# Substitutions in a nanobody against ParE

The target was plasmid stabilization system protein ParE, from Bacillota.

Target sequence: MSNSYKIVYYPVATEDIIGILDYISIDDPPVAYKLIDKINVSISSLALFLYKGTIPRDFYLNSKGYRMLIIDSYIVFYLVNDSSRIIEIMRVVSSRQNYKTFL

Starting nanobody, numbered sequentially along the chain: QVQLVESGGGLVQPGGSLRLSCAASGFTFSDYSMTWVRQAPGKGPEWIATISGYLNTYYDDSTKGRFTISRDNAKNTLYLQMTSLKPEDTALYYCAKLPPFAGRYGFEGKGYRGPGTQVTVSS

A model of the two together, with the target as the first chain:
Amino acid sequence: MSNSYKIVYYPVATEDIIGILDYISIDDPPVAYKLIDKINVSISSLALFLYKGTIPRDFYLNSKGYRMLIIDSYIVFYLVNDSSRIIEIMRVVSSRQNYKTFL
Amino acid sequence: QVQLVESGGGLVQPGGSLRLSCAASGFTFSDYSMTWVRQAPGKGPEWIATISGYLNTYYDDSTKGRFTISRDNAKNTLYLQMTSLKPEDTALYYCAKLPPFAGRYGFEGKGYRGPGTQVTVSS
């Protein structure tokens, strides 16, 4: 029996990823290419390792069930829906931002 | 339909080497990241390595330097070259097709895994 979950990206998470790539690509396209590849591999691995991300210390985010997958200086916020076997990718933000303001 | 079939496992002495293969069909192999995972009896699954469609490789620290992931897109085959094998490497090894890239199209999907090939390291 497969342990693989379906991964679903919220539109805003896709926009987050595109925005990060566009920002980096202005000055360093090869770095942007390598970053997107690493982000995709890391997110895709959640289908096999659902709880690889850490639990946020923030009470609001924790109460919502969020997990954080940290990739270099970026954080992927996701939810695991065990009943539907879906991992929902909610946001991809810089770890240097106050991400509580847009979650 | 997606099929993944592992081979190349067996009994090997400590310090030995093995090359595992994963034959893939039912999808455009070169478009997807592929990964190796192992699971020993009574333990959870353990990630070993991933190779992307762009041929970038990523390794878990525990096997880094001893195991090498590679792919042959012309043969739709994923490989794991294992060297300096230890009894602790004894496990069922399986390959997996990771879900597709999200990109600007917001694509969704799930991964698939094969049934695995047994590697036993014993003197």

All structures and outcomes described here are predictions from a structural model and have not been verified by measurement.

## Step 1: Gly111Tyr

Gly111Tyr, in the binder's CDR3, was computed to be unfavorable. The glycine backbone had formed a hydrogen bond to target Ser4, whereas the tyrosine variant could not be placed reliably on the target. A large aromatic ring probably did not fit where the loop ran so close to ParE. The starting design remained the baseline.

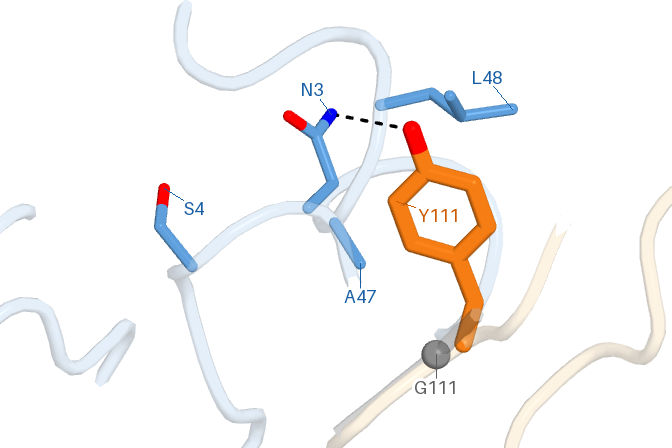
Gly111Tyr, with the old residue in gray, the new side chain in orange and target Asn3, Ser4, Ala47 and Leu48 in blue. Throughout, dashed lines are the polar contacts of just the one model drawn; the text follows the consensus of the predictions, so the two can differ.

## Step 2: Glu108Thr

Predicted binding was reduced by Glu108Thr in CDR3. Glutamate had lain against Lys6 and Val8 on a target strand and formed a salt bridge with Lys6. Threonine left the binding mode uncertain. Its short, neutral side chain may have failed to replace interactions that helped this version of the loop, and Glu108 was retained.

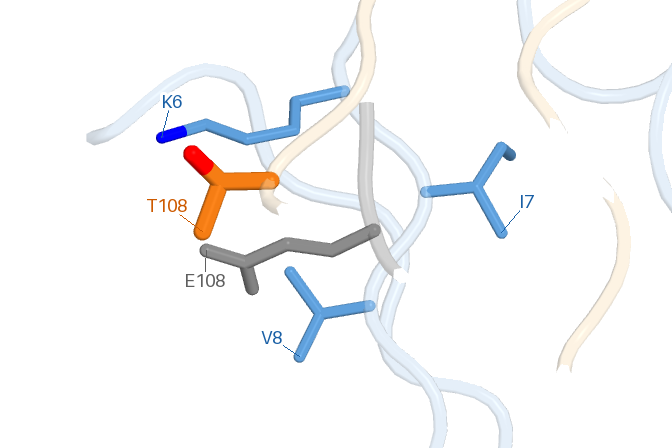
Glu108Thr beside target Lys6, Ile7 and Val8.

## Step 3: Ala102Pro

With Ala102Pro in CDR3, predicted binding was essentially unchanged. Alanine and proline both rested against target Tyr9. The loop apparently tolerated proline's restricted backbone, but the ring reached no new partner, and the baseline kept alanine.

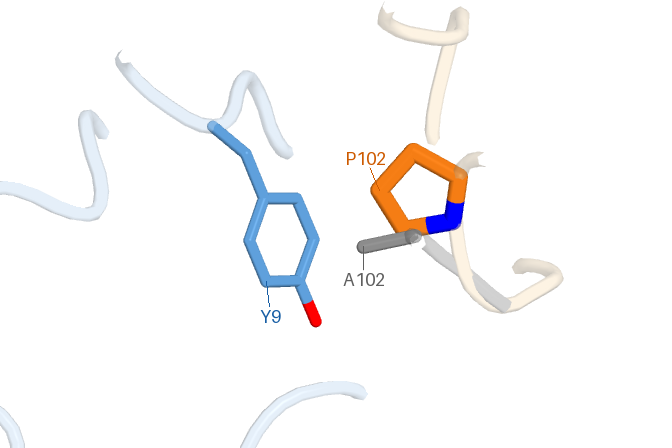
Ala102Pro next to target Tyr9.

## Step 4: Pro99Thr

The CDR3 substitution Pro99Thr ranked lower than the baseline. Proline had sat against target Ile7, Ser44 and Ala47, spanning a strand and a helix, with a backbone hydrogen bond to Ser44. No dependable complex was obtained with threonine. The compact ring probably both fitted this site and held the loop in shape, so Pro99 stayed.

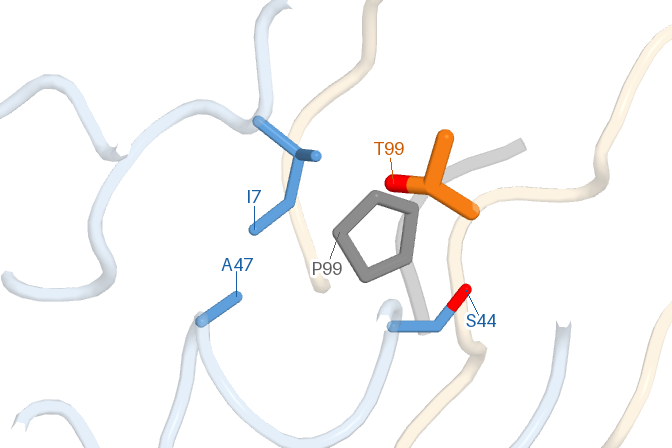
Pro99Thr among target Ile7, Ser44 and Ala47.

## Step 5: Phe107Ser

Predicted affinity was higher with Phe107Ser in CDR3. Phenylalanine had only grazed target Tyr9, and serine made no persistent contact with ParE. Binder Glu108 also lost its packing against target Lys6, so the contacts did not explain the gain. Possibly the loop settled more easily without a bulky ring that contributed little. Ser107 entered the baseline.

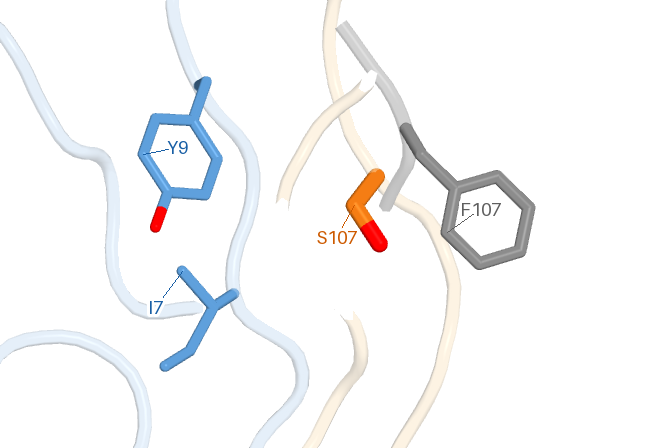
Phe107Ser with target Ile7 and Tyr9.

## Step 6: Pro99Leu

The Pro99Leu variant was expected to be a much weaker binder. Where proline had fitted against target Ile7, Ser44 and Ala47 and hydrogen-bonded to Ser44, leucine gave no trustworthy bound arrangement. Together with the threonine result, this suggested that the site depended on proline's shape and backbone constraint, which hydrophobicity alone could not replace. The substitution was dropped.

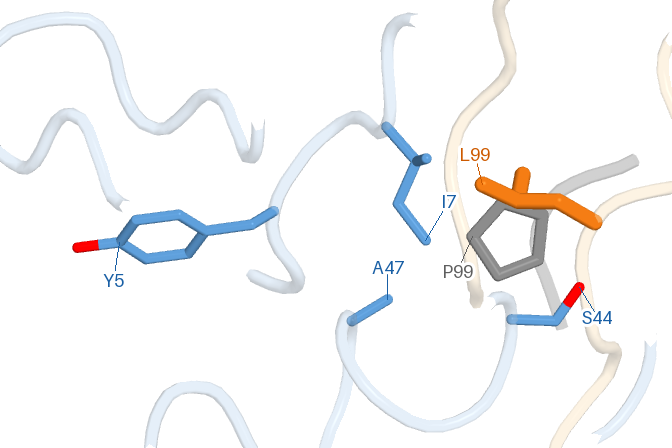
Pro99Leu amid target Tyr5, Ile7, Ser44 and Ala47.

## Step 7: Ser107Trp

Ser107Trp was computed to be unfavorable. Unlike serine, which had no lasting partner, tryptophan leaned on target Tyr9, and binder Gly109 gained a main-chain hydrogen bond with target Ile7. The added contacts did not account for the outcome. Both aromatic residues had now ranked below serine, suggesting that bulk here carried a cost for the loop. Ser107 was kept.

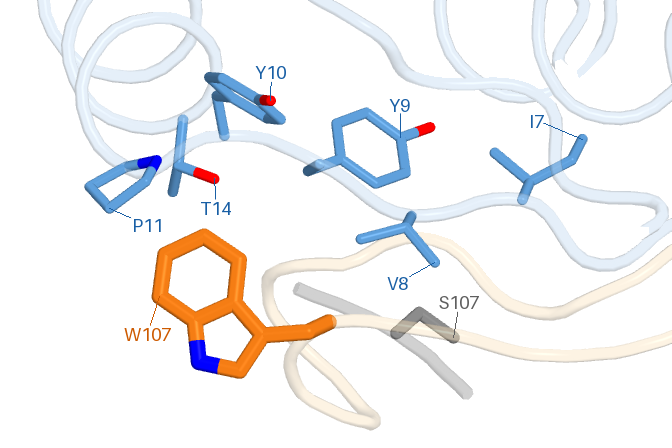
Ser107Trp alongside target Ile7, Val8, Tyr9, Tyr10, Pro11 and Thr14.

## Step 8: Leu98Met

Leu98Met, in CDR3, ranked about level with the baseline. Methionine covered the same helical patch as leucine, target Ser44, Ser45 and Leu48, although binder Pro99 lost its backbone hydrogen bond to Ser44. These similarly sized hydrophobic residues seemed largely interchangeable here, and leucine remained.

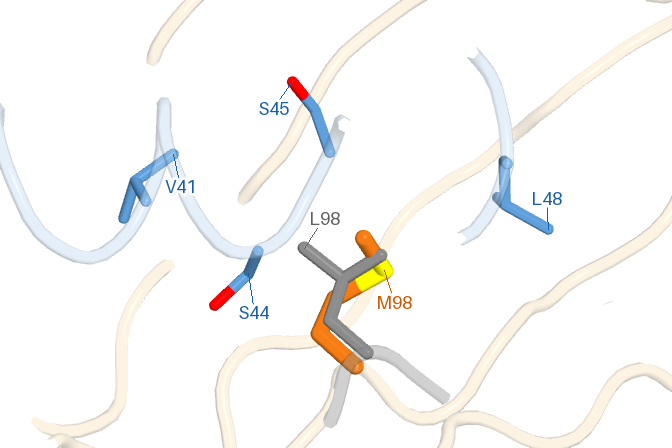
Leu98Met with target Val41, Ser44, Ser45 and Leu48.

## Step 9: Tyr54Arg

In CDR2, Tyr54Arg lowered predicted affinity. Tyrosine had been in marginal contact with target Asp37, and arginine only skimmed Tyr33 and Asp37, forming no salt bridge. Elsewhere, binder Glu108 gained packing with target Lys6, and binder Gly109 a backbone hydrogen bond with target Ile7. These contacts left the decline unexplained, but a positive charge near the aspartate was evidently not enough to help. Tyr54 was retained.

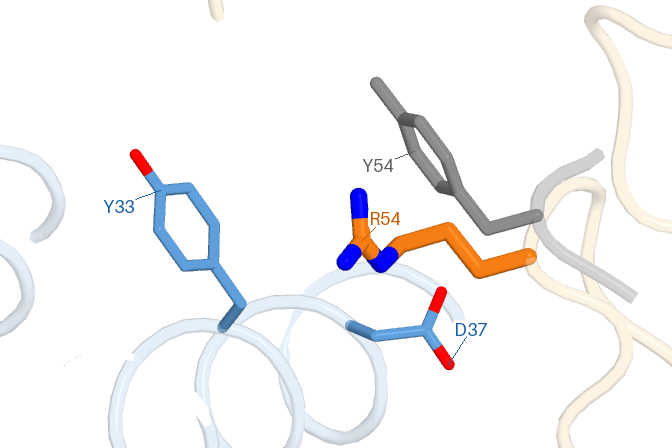
Tyr54Arg near target Tyr33 and Asp37.

## Step 10: Ser52His

Predicted binding was sharply reduced by Ser52His in CDR2. Serine had hydrogen-bonded to Asp37 on the target helix, while the histidine variant had no well-defined position on ParE. A small hydroxyl group suits a close approach to a carboxylate, and the larger imidazole probably could not reproduce that geometry. The baseline kept serine.

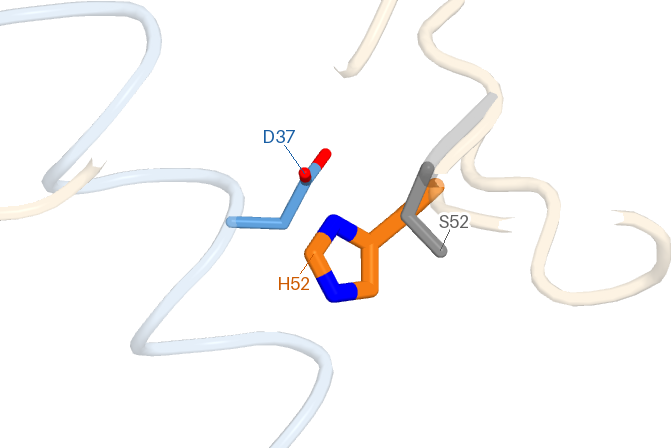
Ser52His and target Asp37, with the old binder superimposed on the new pose.

## Step 11: Asn56Arg

Asn56Arg, also in CDR2, ranked far lower. Asparagine had both rested against target Asp37 and hydrogen-bonded to it. With arginine, the complex could no longer be modelled with confidence. Although its charge complements aspartate, arginine was probably too long for a site that accommodated a short amide. Asn56 stayed.

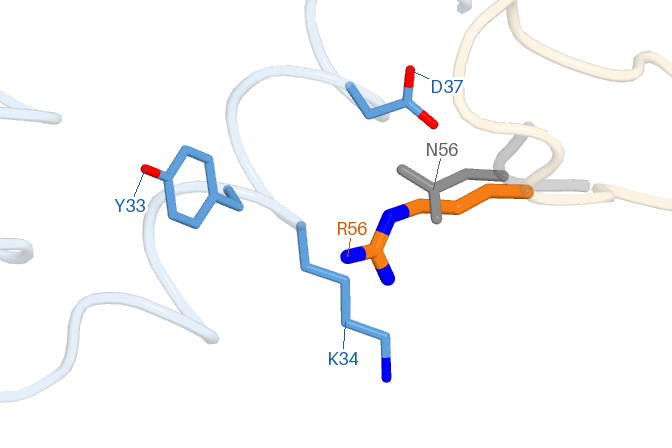
Asn56Arg beside target Tyr33, Lys34 and Asp37.

## Step 12: Lys110Ser

The CDR3 substitution Lys110Ser was computed to be roughly neutral. The binder's lysine had lain along target Lys6, whereas serine only brushed target Ser4, Tyr5 and Lys6. That packing may have been worth little, or its loss may have been offset by removing a positive charge next to another. Serine was not carried forward.

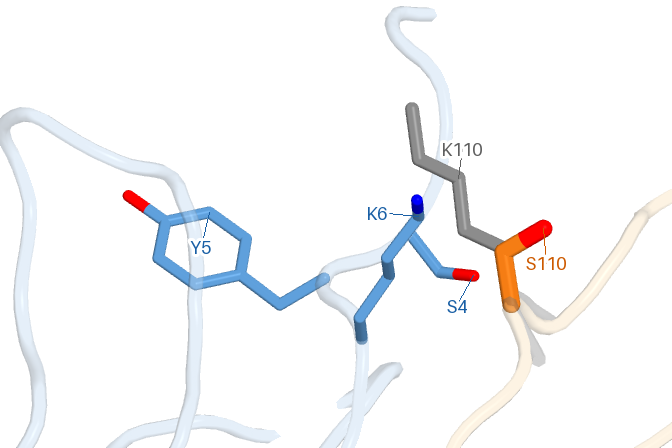
Lys110Ser with target Ser4, Tyr5 and Lys6.

## Step 13: Gly111Met

Gly111Met was expected to give a weaker binder. Methionine reached target Leu48 in place of glycine's backbone hydrogen bond to Ser4, and binder Gly109 gained a backbone bond with target Ile7. However, binder Asn56, Leu98 and Pro99 lost packing against target Asp37, Leu48 and Ala47, respectively. The long side chain appeared to win its own contact by displacing other parts of the interface, and it was not adopted.

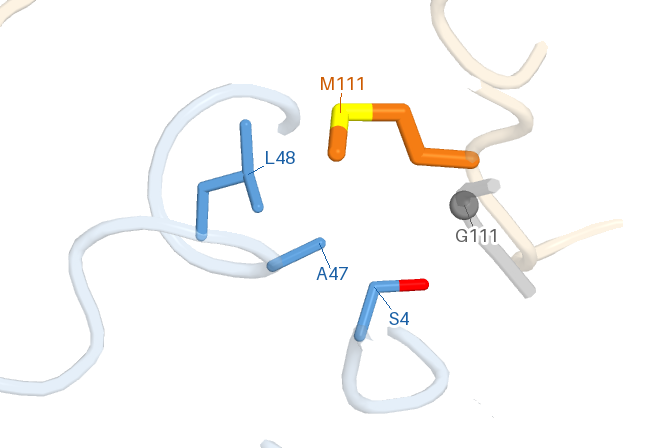
Gly111Met near target Ser4, Ala47 and Leu48.

## Step 14: Phe101Pro

Predicted binding improved with Phe101Pro in CDR3. Phenylalanine had touched target Tyr9, Ile17 and Asn40, and proline kept only the contact with Asn40. The smaller footprint did not explain the improvement. One plausible reason was that proline, following binder Pro99 and Pro100, stiffened the loop in a shape suited to the target. The baseline now carried Pro101 and Ser107.

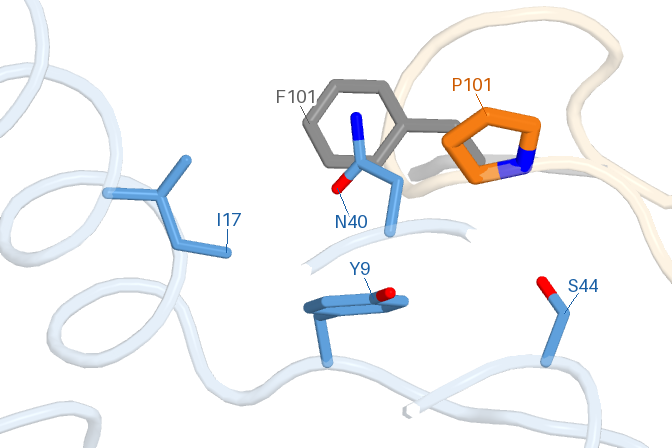
Phe101Pro among target Tyr9, Ile17, Asn40 and Ser44.

## Step 15: Gly111Gln

Against this baseline, Gly111Gln ranked lower. Glycine now made only light contact with target Ser4 and Tyr5, while glutamine pressed against target Ala47 and Leu48. Its polar amide was a poor match for those nonpolar residues, but the similar results with tyrosine and methionine pointed to size as the likely shared problem. Glutamine was set aside.

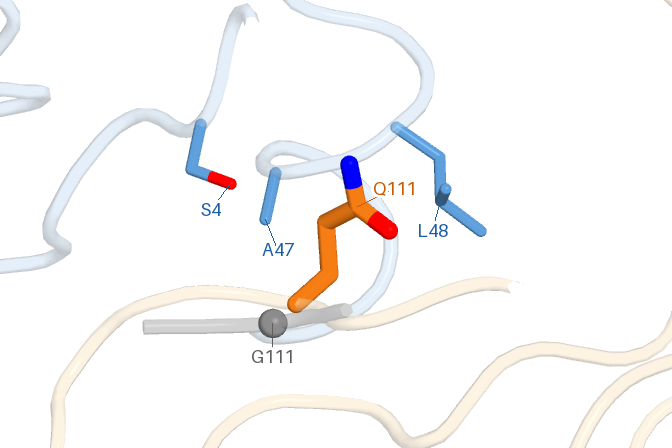
Gly111Gln with target Ser4, Ala47 and Leu48.

## Step 16: Ala102Met

Ala102Met left predicted affinity about the same. Methionine preserved alanine's contact with target Tyr9 and extended to Thr14 and Ile17 on a target helix. Meanwhile, packing was lost between binder Asn56 and target Asp37, and between binder Arg113 and target Met1. There seemed to be room for a longer side chain, though the gains and losses may have cancelled. Ala102 remained.

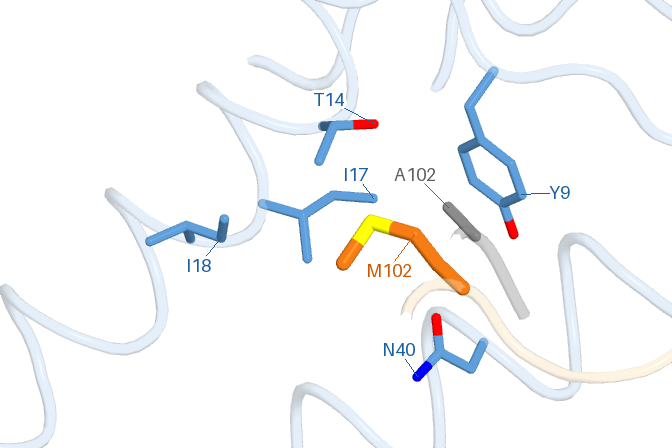
Ala102Met alongside target Tyr9, Thr14, Ile17, Ile18 and Asn40.

## Step 17: Gly109Ser

Predicted binding was effectively unchanged by Gly109Ser in CDR3. In this baseline, glycine lay loosely beside target Tyr5, Lys6 and Ile7, and serine formed a backbone-to-backbone hydrogen bond with Ile7. Such a bond needs no side chain, and glycine had made it in other variants, which may be why serine offered no advantage. Gly109 was kept.

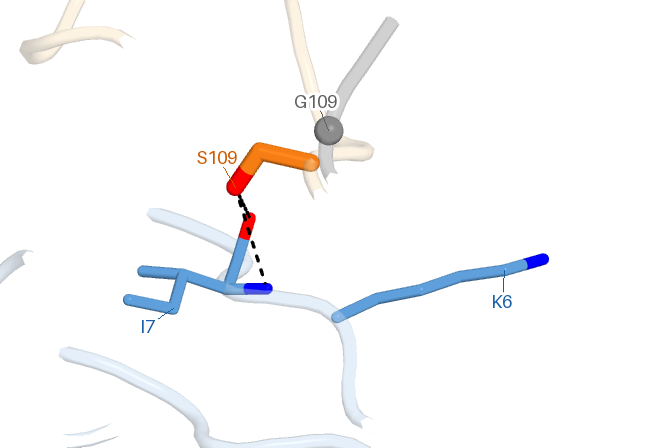
Gly109Ser next to target Lys6 and Ile7.

## Step 18: Gly111Ala

Gly111Ala was computed to be favorable. In place of glycine's glancing contacts with target Ser4 and Tyr5, alanine made backbone hydrogen bonds to Ser2 and Ser4 and nestled against target Leu48. Binder Ala96 lost its own contact with Leu48. A methyl group was apparently large enough to reach the leucine yet, unlike the longer side chains, small enough to keep the backbone near the target's N-terminal loop. Ala111 joined the baseline.

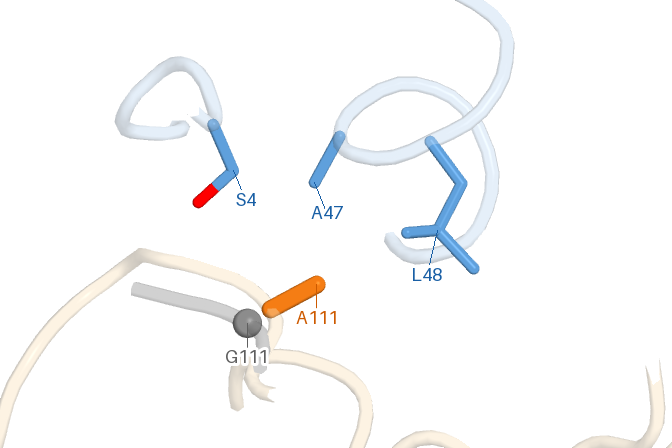
Gly111Ala beside target Ser4, Ala47 and Leu48.

## Step 19: Glu108Val

Glu108Val ranked about the same as the baseline. Glutamate by now had no stable contact with ParE. Valine lay against target Lys6 and Val8, and binder Lys110 gained packing with target Ser4, without a net benefit. The contrast with Glu108Thr may have reflected the altered loop, in which there was no longer a salt bridge to lose. Glu108 was retained.

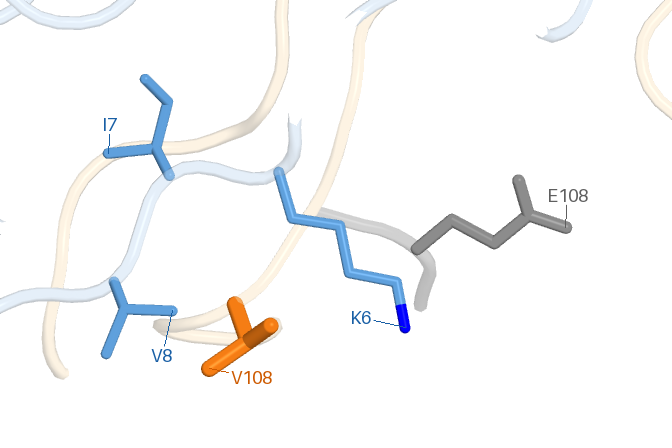
Glu108Val with target Lys6, Ile7 and Val8, the old binder overlaid on the new pose.

## Phe101Pro, Phe107Ser and Gly111Ala together

The best design of the series was the baseline set in step 18, carrying Phe101Pro, Phe107Ser and Gly111Ala. It ranked far higher than the starting nanobody, and its interface was predicted with confidence.

Final sequence: QVQLVESGGGLVQPGGSLRLSCAASGFTFSDYSMTWVRQAPGKGPEWIATISGYLNTYYDDSTKGRFTISRDNAKNTLYLQMTSLKPEDTALYYCAKLPPPAGRYGSEGKAYRGPGTQVTVSS

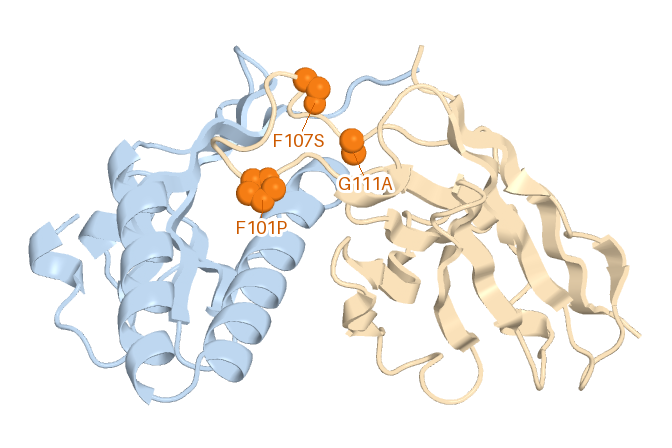
The whole final complex, with the target in pale blue, the binder in pale orange and the side chains that differ from the start as orange spheres.

## What the predictions favor against ParE

Along the target helix, the predictions favored short hydrogen-bonding side chains at binder Ser52 and Asn56, both directed at target Asp37. Binder Tyr58 also bonded to Asp37 and to the backbone of target Lys38, and it joined binder Thr50 against target Val41. Framework Val37, Pro45 and Trp47 supplied a hydrophobic surface for target Phe49. Thr50, Tyr58 and the framework were never varied, so their roles rested on modelled contacts alone.

In CDR3, the favored pattern was leucine or methionine at 98 against target Leu48, proline at 99 between target Ile7, Ser44 and Ala47, and proline at 101 beside target Asn40. Serine was preferred at 107. Alanine was best at 111, where it combined backbone bonds to target Ser2 and Ser4 with contact to Leu48. The backbone of binder Gly109 paired with target Ile7. Binder positions 102, 109 and 110 tolerated the substitutions tried, as did 108 with valine in the final loop.

The predictions argued most strongly against leucine at 99, histidine at 52 and arginine at 56. They also disfavored threonine at 99, arginine at 54, aromatic rings at 107, large side chains at 111 and, in the starting loop, threonine at 108. Extra contacts alone were a poor guide: the higher-ranking designs used compact residues that probably let the binder's backbone sit close to ParE.